# Designing a minibinder against a MaoC-like domain-containing protein

The target was a MaoC-like domain-containing protein from unclassified Candidatus Rokubacteria.

Target sequence: MPKTYGGKSWDELVVGQEFWTGGRTVTEGDVLAFSGLTGDFNPLHVDEEFARTSPFGTRVPHGPLIHDMYLGLLDRLGLVAGTAMAFLELRWKFLAPVLVGDTVHARVVVQAKREVKKPDRGIVTFAVTLFNQRGEAVQEGEHVLLLARKGRD

Starting minibinder: GAPAPFFINGSEVTIKMEPDDDDDDDDDDDDDDVPVRITVTVKNGATGETSTIVIDVVIPKEVFDPVAFFIFLYAFNLAALI

The predicted pose of the binder on its target:
Amino acid sequence: MPKTYGGKSWDELVVGQEFWTGGRTVTEGDVLAFSGLTGDFNPLHVDEEFARTSPFGTRVPHGPLIHDMYLGLLDRLGLVAGTAMAFLELRWKFLAPVLVGDTVHARVVVQAKREVKKPDRGIVTFAVTLFNQRGEAVQEGEHVLLLARKGRD
Amino acid sequence: GAPAPFFINGSEVTIKMEPDDDDDDDDDDDDDDVPVRITVTVKNGATGETSTIVIDVVIPKEVFDPVAFFIFLYAFNLAALI
Repeated sequence: MPKTYGGKSWDELVVGQEFWTGGRTVTEGDVLAFSGLTGDFNPLHVDEEFARTSPFGTRVPHGPLIHDMYLGLLDRLGLVAGTAMAFLELRWKFLAPVLVGDTVHARVVVQAKREVKKPDRGIVTFAVTLFNQRGEAVQEGEHVLLLARKGRD
Repeated sequence: GAPAPFFINGSEVTIKMEPDDDDDDDDDDDDDDVPVRITVTVKNGATGETSTIVIDVVIPKEVFDPVAFFIFLYAFNLAALI
């Protein structure tokens, strides 16, 4: 049986087009699960007594966890579901801390499109900004993806 | 400020996979294996200093896209340890 996920092909995206995700609240459970998955049990993430002496005064979630939560928000939006073929490049900046209890959401802009030799795919650069519940930019960057095209059959 | 912000304030991670399939000169049907270089660069936002890790692998072409995606995510998590 055929499956469709409704994601946009390279052809359906237009430079300058803007999308907004829903929100996701960061929980202690998320941090512990990410530590278990990655093996990153740095006391800044898992030891509140140790982290109390840090500049933030409390445990901080892993920076990459927050980025990966954005990937989940992008997937829930469905923008590239079934059409994303590969990540090719990531540029990512950490602008401000995200703490347990914060809610993040993202703005995604089609920054650039580029054709490649094979006619069934193309490259898209997305400019991404993550915001907390106070409207502050906390992370930002660019994702370069290989997307399916509708081909010339 | 005086305390060094160890995660933020202009810190930057760049992850690039080469070949990135953007020029297409290497889409020769004669080669089933894809040599891939993944370069992870971390810029410290406080000092401006950079650190780089290079990962070289060879991936069969028919499984390239799924494996490259997984490697990309894994490399991003490694950058957090630098």

Every structure and binding outcome here was predicted by computer, and none was measured in an experiment.

Round 1. The takeaway for changing the binder's Phe7 to Ser, Leu73 to Ile and Phe76 to Gly was that predicted binding deteriorated. The changes removed aromatic rings from a loop and the helix. Neither design could be placed reliably on the target, so contacts offered no explanation. The starting design remained the parent.

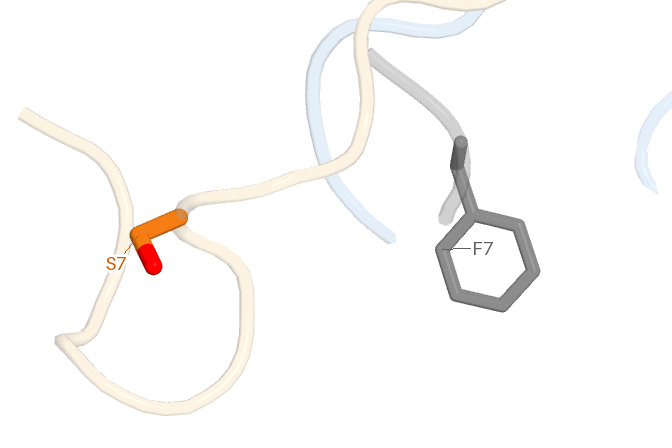
Phe7 to Ser, with the old binder laid onto the new pose and no target residue near enough to draw; close-ups show old side chains in gray, new ones in orange and target residues in blue. Only one of the repeated predictions is pictured each time, with dashes for its possible hydrogen bonds; the text counts only contacts that most of the models share.

Round 2. Consider the binder loop changes Phe7 to Ser and Asp27 to Leu, which tended to worsen predicted binding and were dropped. Again there was no dependable pose to interpret. Both rounds shared Ser7, but neither tested it alone.

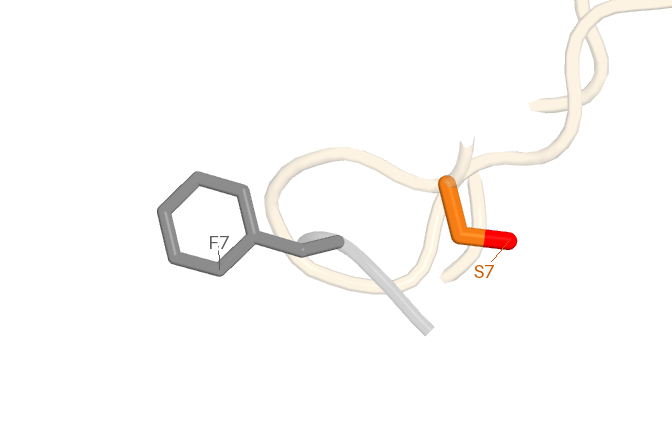
Phe7 to Ser, with the old binder laid onto the new pose and no target residue close enough to show.

Round 3. With the binder's Asp25 changed to Asn and Asp65 to Pro, the modelled interface was likely better than the parent's. A pose emerged in which Pro65, in the helix, grazed the target's Met85, while Asn25, in a loop, made no lasting contact. Such sparse contacts hardly explained the gain, though removing negative charge from a very acidic binder may have helped. This design became the parent.

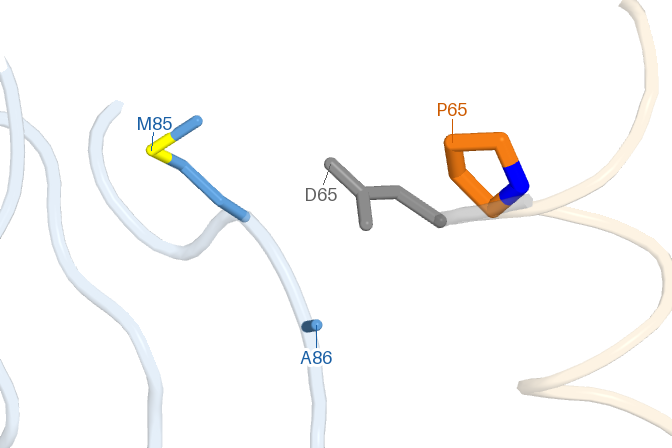
Asp65 to Pro beside the target's Met85 and Ala86.

Round 4. For the binder's Phe6 to Met and Lys16 to Trp, predicted binding declined. In the parent, Phe6 in a loop had rested on the target's Phe94, and Lys16 in the first strand had formed a salt bridge with the target's Glu89. Tryptophan cannot supply that charge, a plausible reason why the pose became uncertain, though Met6 could have contributed. Neither change was kept.

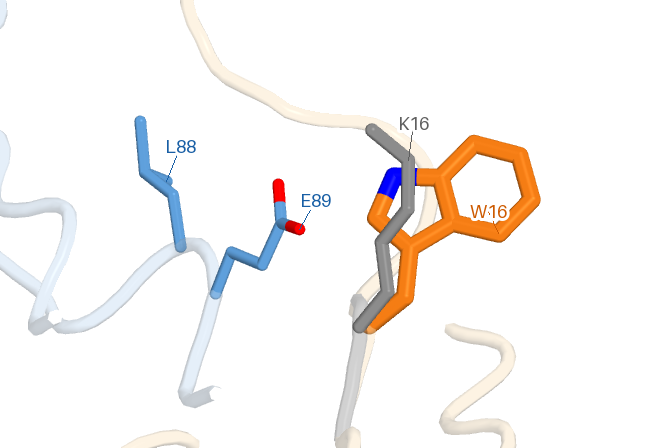
Lys16 to Trp near the target's Leu88 and Glu89.

Round 5. Changing the binder's Lys16 to Glu, Asp24 to Glu and Phe76 to Arg made predicted binding much worse, and all were discarded. No reliable pose remained. Glu16 put a negative charge where the target's Glu89 had met a positive one. Arg76 replaced a ring that had nestled among the target's Pro64, His67, Leu90, Trp92 and Phe94, a largely nonpolar site. Either seemed a likelier cause than the mild change at Asp24, which had no stable contact.

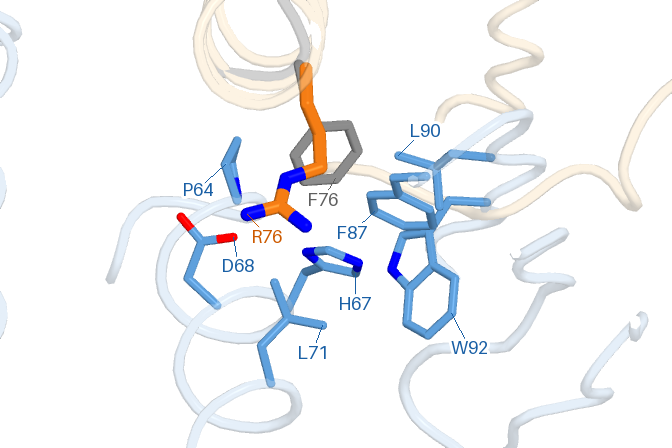
Phe76 to Arg, laid onto the parent's pose, among target residues including Pro64, His67, Leu90 and Trp92.

Round 6. With the binder's Leu73 changed to Ala and Leu81 to Trp, the modelled interface was likely equal to the parent's. Both positions lay in the helix. Ala73 gave up only a glancing contact with the target's Leu71, and Trp81 leaned on the target's Asp40 as leucine had. The larger ring found no new partner, and the parent stayed.

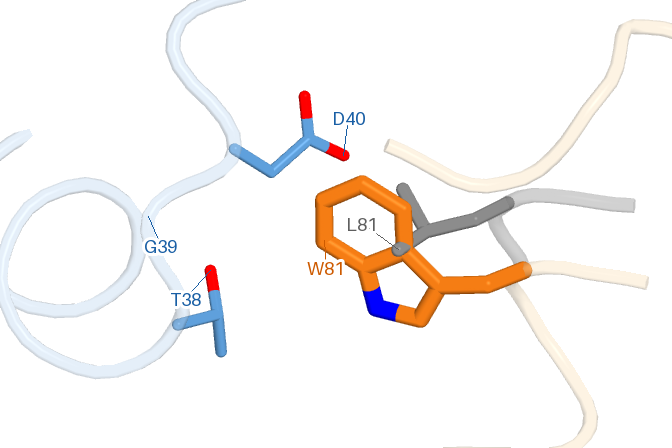
Leu81 to Trp beside the target's Thr38, Gly39 and Asp40.

Round 7. The upshot of the binder's Asn9 to Ser, Asp22 to Tyr and Phe76 to Asp was that predicted binding held steady. Asp76 lost most of the ring's packing and sat near the like charge of the target's Asp40, but hydrogen-bonded to the target's His45. In the binder's loops, Ser9 still brushed the target, and Tyr22 settled against the target's Leu146. The binder's Ile8, Pro65 and Phe69 also gained contacts, so gains may have offset losses. The parent was retained.

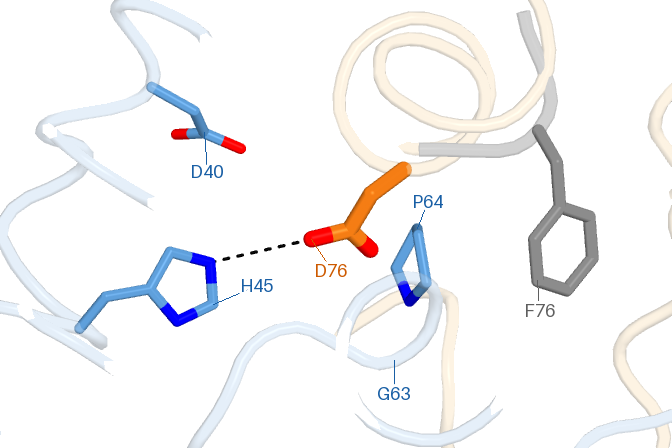
Phe76 to Asp, with the old binder laid onto the new pose, near the target's Asp40, His45, Gly63 and Pro64.

Round 8. Consider the binder's Glu12 to Asp and Leu73 to Ile, which tended to weaken predicted binding and were rejected. The pose became uncertain. Glu12, in the first strand, had lain against the target's Lys93, which the shorter aspartate might reach less easily. Leu73 had only skimmed the target's Leu71, but isoleucine branches near the backbone and may have suited the helix less well than leucine or alanine.

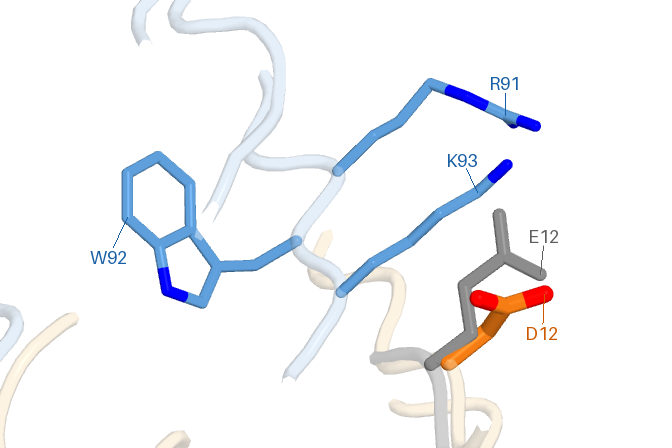
Glu12 to Asp near the target's Arg91, Trp92 and Lys93.

Round 9. Predicted binding for the binder's Lys16 to Arg and Phe72 to Thr was about level with the parent's. Arg16 preserved the salt bridge to the target's Glu89, consistent with a preference for positive charge there. In the helix, Phe72 had spread across the target's Phe87 through Leu90. Thr72 touched only Phe87 but hydrogen-bonded to its backbone, suggesting that a large ring was dispensable. The parent stayed.

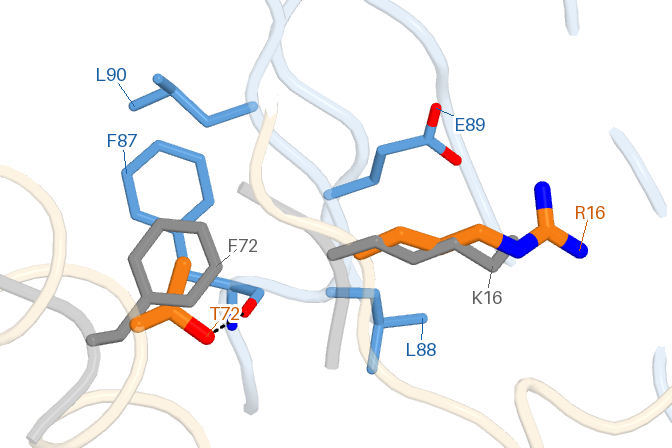
Phe72 to Thr and Lys16 to Arg along the target's Phe87, Leu88, Glu89 and Leu90.

Round 10. For the binder's Asp23 to Tyr and Ala68 to Ser, predicted binding improved. Neither old residue had held a steady contact. Tyr23, in a loop, lightly touched the target's Arg121, while Ser68, in the helix, hydrogen-bonded to the backbone of the target's Phe87. A small hydroxyl group is well suited to such exposed backbone. The binder's Asp24 also gained a salt bridge with the target's Lys118, and its Phe7 reached the target's Pro64. Both changes were carried forward, with their shares of the gain unresolved.

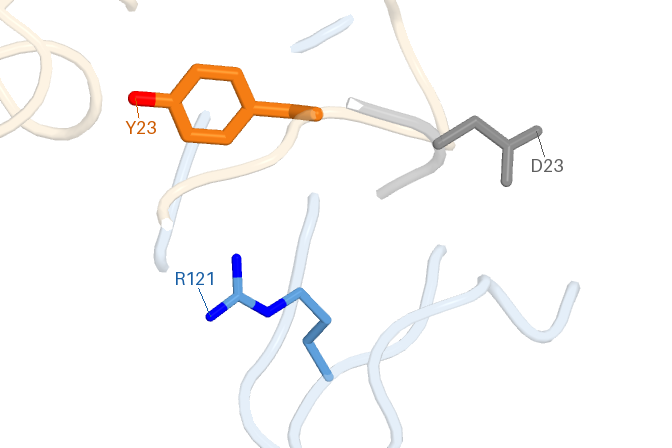
Asp23 to Tyr, with the old binder laid onto the new pose, near the target's Arg121.

Round 11. Changing the binder's Met17 to Leu and Phe72 to Val greatly improved predicted binding and gave a new parent. Leu17, in the first strand, kept the backbone pairing with the target's Leu88. Val72 made a more compact contact with the target's Phe87 and Leu90. The binder's Leu73 now packed against the target's Leu71 and Phe87, and its Ile82 against the target's His45, although its Phe6 and Phe7 lost contacts. A smaller nonpolar residue at 72 may have let the helix seat better, but Leu17 could also have mattered.

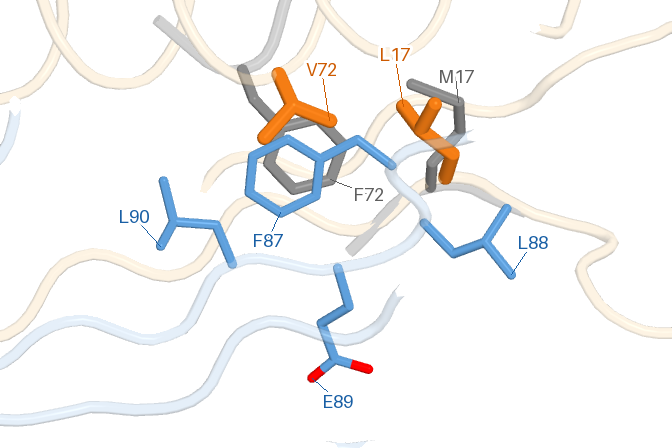
Phe72 to Val and Met17 to Leu against the target's Phe87, Leu88, Glu89 and Leu90.

Round 12. With the binder's Leu17 changed to Ser and Phe69 to Gln, the modelled interface was far worse than the parent's. Ser17 kept the strand pairing and even added a hydrogen bond to the backbone of the target's Leu88. In the helix, however, Phe69 had covered the target's Ala84, Met85, Ala86 and Phe87, whereas Gln69 reached only Phe87. The binder's Val72 also lost the target's Leu90. Reduced nonpolar packing probably outweighed the added bond, and both changes were dropped.

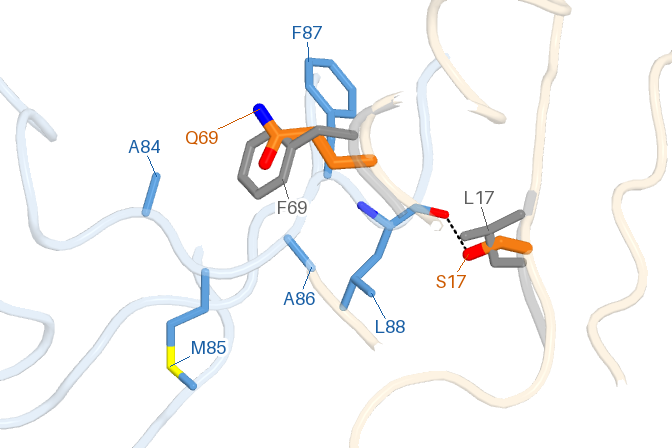
Phe69 to Gln and Leu17 to Ser beside the target's Ala84 through Leu88.

Round 13. The takeaway for the binder's Asp24 to Ile and Asn77 to His was little movement in predicted binding. Ile24 traded contact with the target's Lys118 for the nonpolar Val116 and Leu146. His77, in the helix, kept a hydrogen bond to the target's Asp68 and added packing on the target's Pro64. Meanwhile, the binder's Asp20 and Asp21 lost salt bridges to the target's Arg114. The exchange appeared even, and the parent stayed.

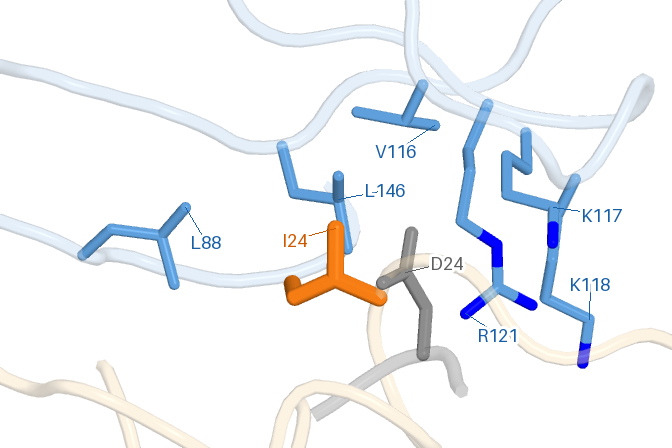
Asp24 to Ile near target residues including Val116, Lys118 and Leu146.

Round 14. Consider the binder's Ser68 to Phe and Ile82 to Gln, which sharply worsened predicted binding and were discarded. Phe68 lay against the target's Ala86 and Leu88 but could not make serine's hydrogen bond to the Phe87 backbone. Gln82, at the end of the binder, lost isoleucine's contact with the target's His45. The new aromatic packing apparently failed to repay these losses.

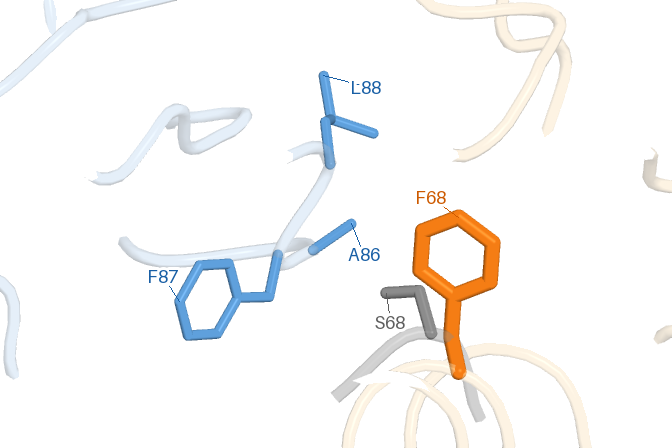
Ser68 to Phe beside the target's Ala86, Phe87 and Leu88.

Round 15. Predicted binding for the binder's Ser11 to Val and Leu73 to Asp fell far below the parent's, so neither was kept. No trustworthy pose survived. Ser11 had paired with the target's Phe94 through its backbone, which valine could in principle also do. Asp73 was the stronger suspect, since it put a charge where leucine had met the target's hydrophobic Leu71 and Phe87.

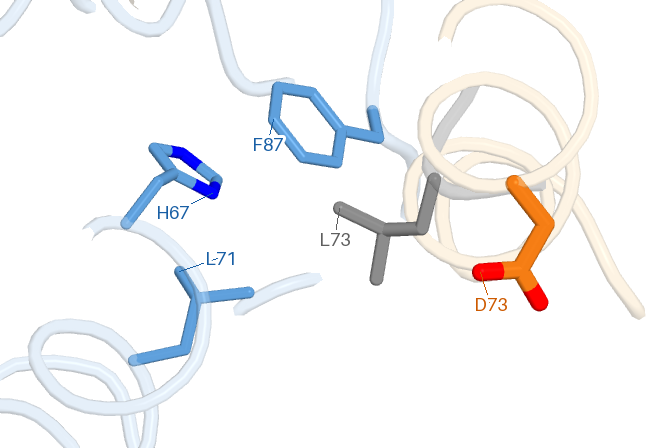
Leu73 to Asp, laid onto the parent's pose, near the target's His67, Leu71 and Phe87.

Round 16. For the binder's Phe6 to Leu, Ile8 to Gly and Thr14 to Val, predicted binding improved. Phe6 had by now lost steady contact, whereas Leu6 packed against the target's Pro64 and Phe94 and formed a backbone hydrogen bond with its Gly63. Gly8 gave up firm contact with the target's Ala96 and Pro97, but its flexibility may have helped the loop settle. Val14, which suits a strand, pressed against the target's Arg91, which threonine had only brushed. The binder's Pro5, Asn77 and Leu78 also gained packing. The changes entered the parent together, with none tested alone.

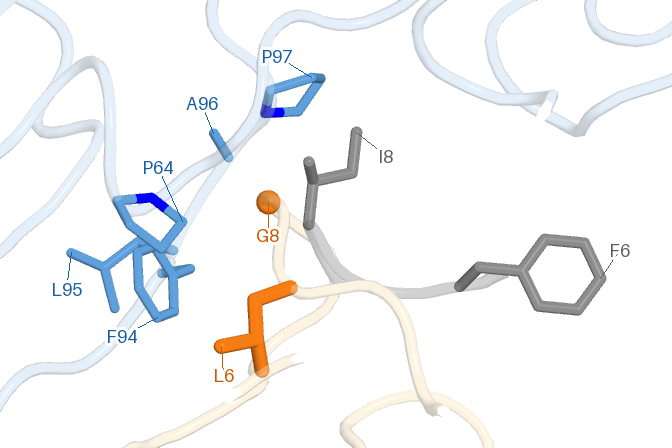
Phe6 to Leu and Ile8 to Gly, with the old binder laid onto the new pose, near the target's Pro64 and Phe94 through Pro97.

Round 17. Changing the binder's Asp24 to Ile and Ala80 to Gln tended to leave predicted binding alone. Ile24 again reached the target's Val116 and Leu146, this time giving up its own salt bridge to the target's Arg114. Gln80, in the helix, hydrogen-bonded to the target's Asp40, which alanine had scarcely touched. These new contacts brought no evident net benefit, and the parent stayed.

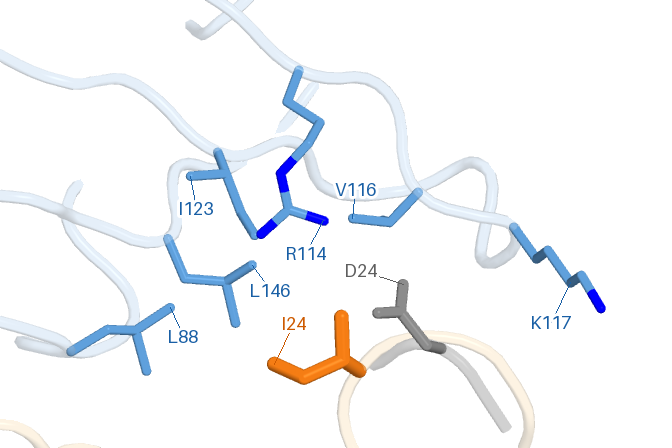
Asp24 to Ile among target residues including Arg114, Val116, Lys117 and Leu146.

Round 18. With the binder's helix changes Lys61 to Ile and Ser68 to Met, the modelled interface was likely worse than the parent's. Ile61 removed a positive charge near the target's Lys118 but made no lasting contact. Met68 touched the target's Ala86 and lost the hydrogen bond to the Phe87 backbone. As with phenylalanine, a bulky nonpolar residue seemed a poor substitute for serine. Neither change was kept.

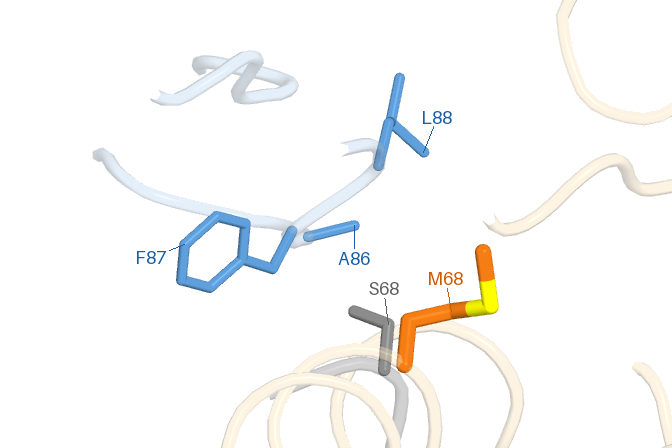
Ser68 to Met beside the target's Ala86, Phe87 and Leu88.

The best design came from round 16 and carried the changes from rounds 3, 10, 11 and 16. It had a confidently modelled interface and was predicted to bind far better than the starting design.

Final minibinder: GAPAPLFGNGSEVVIKLEPDDDYDNDDDDDDDDVPVRITVTVKNGATGETSTIVIDVVIPKEVFPPVSFFIVLYAFNLAALI

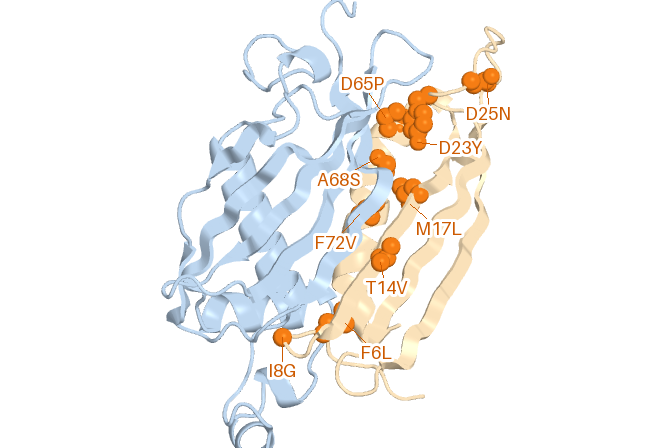
The final complex, with the target in pale blue, the binder in pale orange and side chains that differ from the start as orange spheres.

The predictions favored a binder whose strand, from Gly10 to Leu17, paired through its backbone with the target's Phe94, Trp92, Leu90 and Leu88. Along that strand, they favored valine at 14 against the target's Arg91, nonpolar residues at 15 and 17, and lysine or arginine at 16 beside the target's Glu89. In the preceding loop, Leu6 and a flexible Gly8 went with better predicted binding.

On the binder's helix, the favored pattern was a small hydrogen-bonding serine at 68, an aromatic ring at 69, a compact valine at 72 and leucine at 73, all gathered around the target's Phe87. The binder's Phe76 filled the site around the target's His67, Leu90 and Trp92, although one design with aspartate there held level. Binder positions 24, 77, 80 and 81 appeared tolerant of the alternatives tried.

The predictions argued against bulk at binder position 68, loss of the positive charge at 16, polar replacements at 17 and 69, isoleucine or aspartate at 73, and arginine at 76. Because every round combined changes, these preferences remain inferences about the individual positions.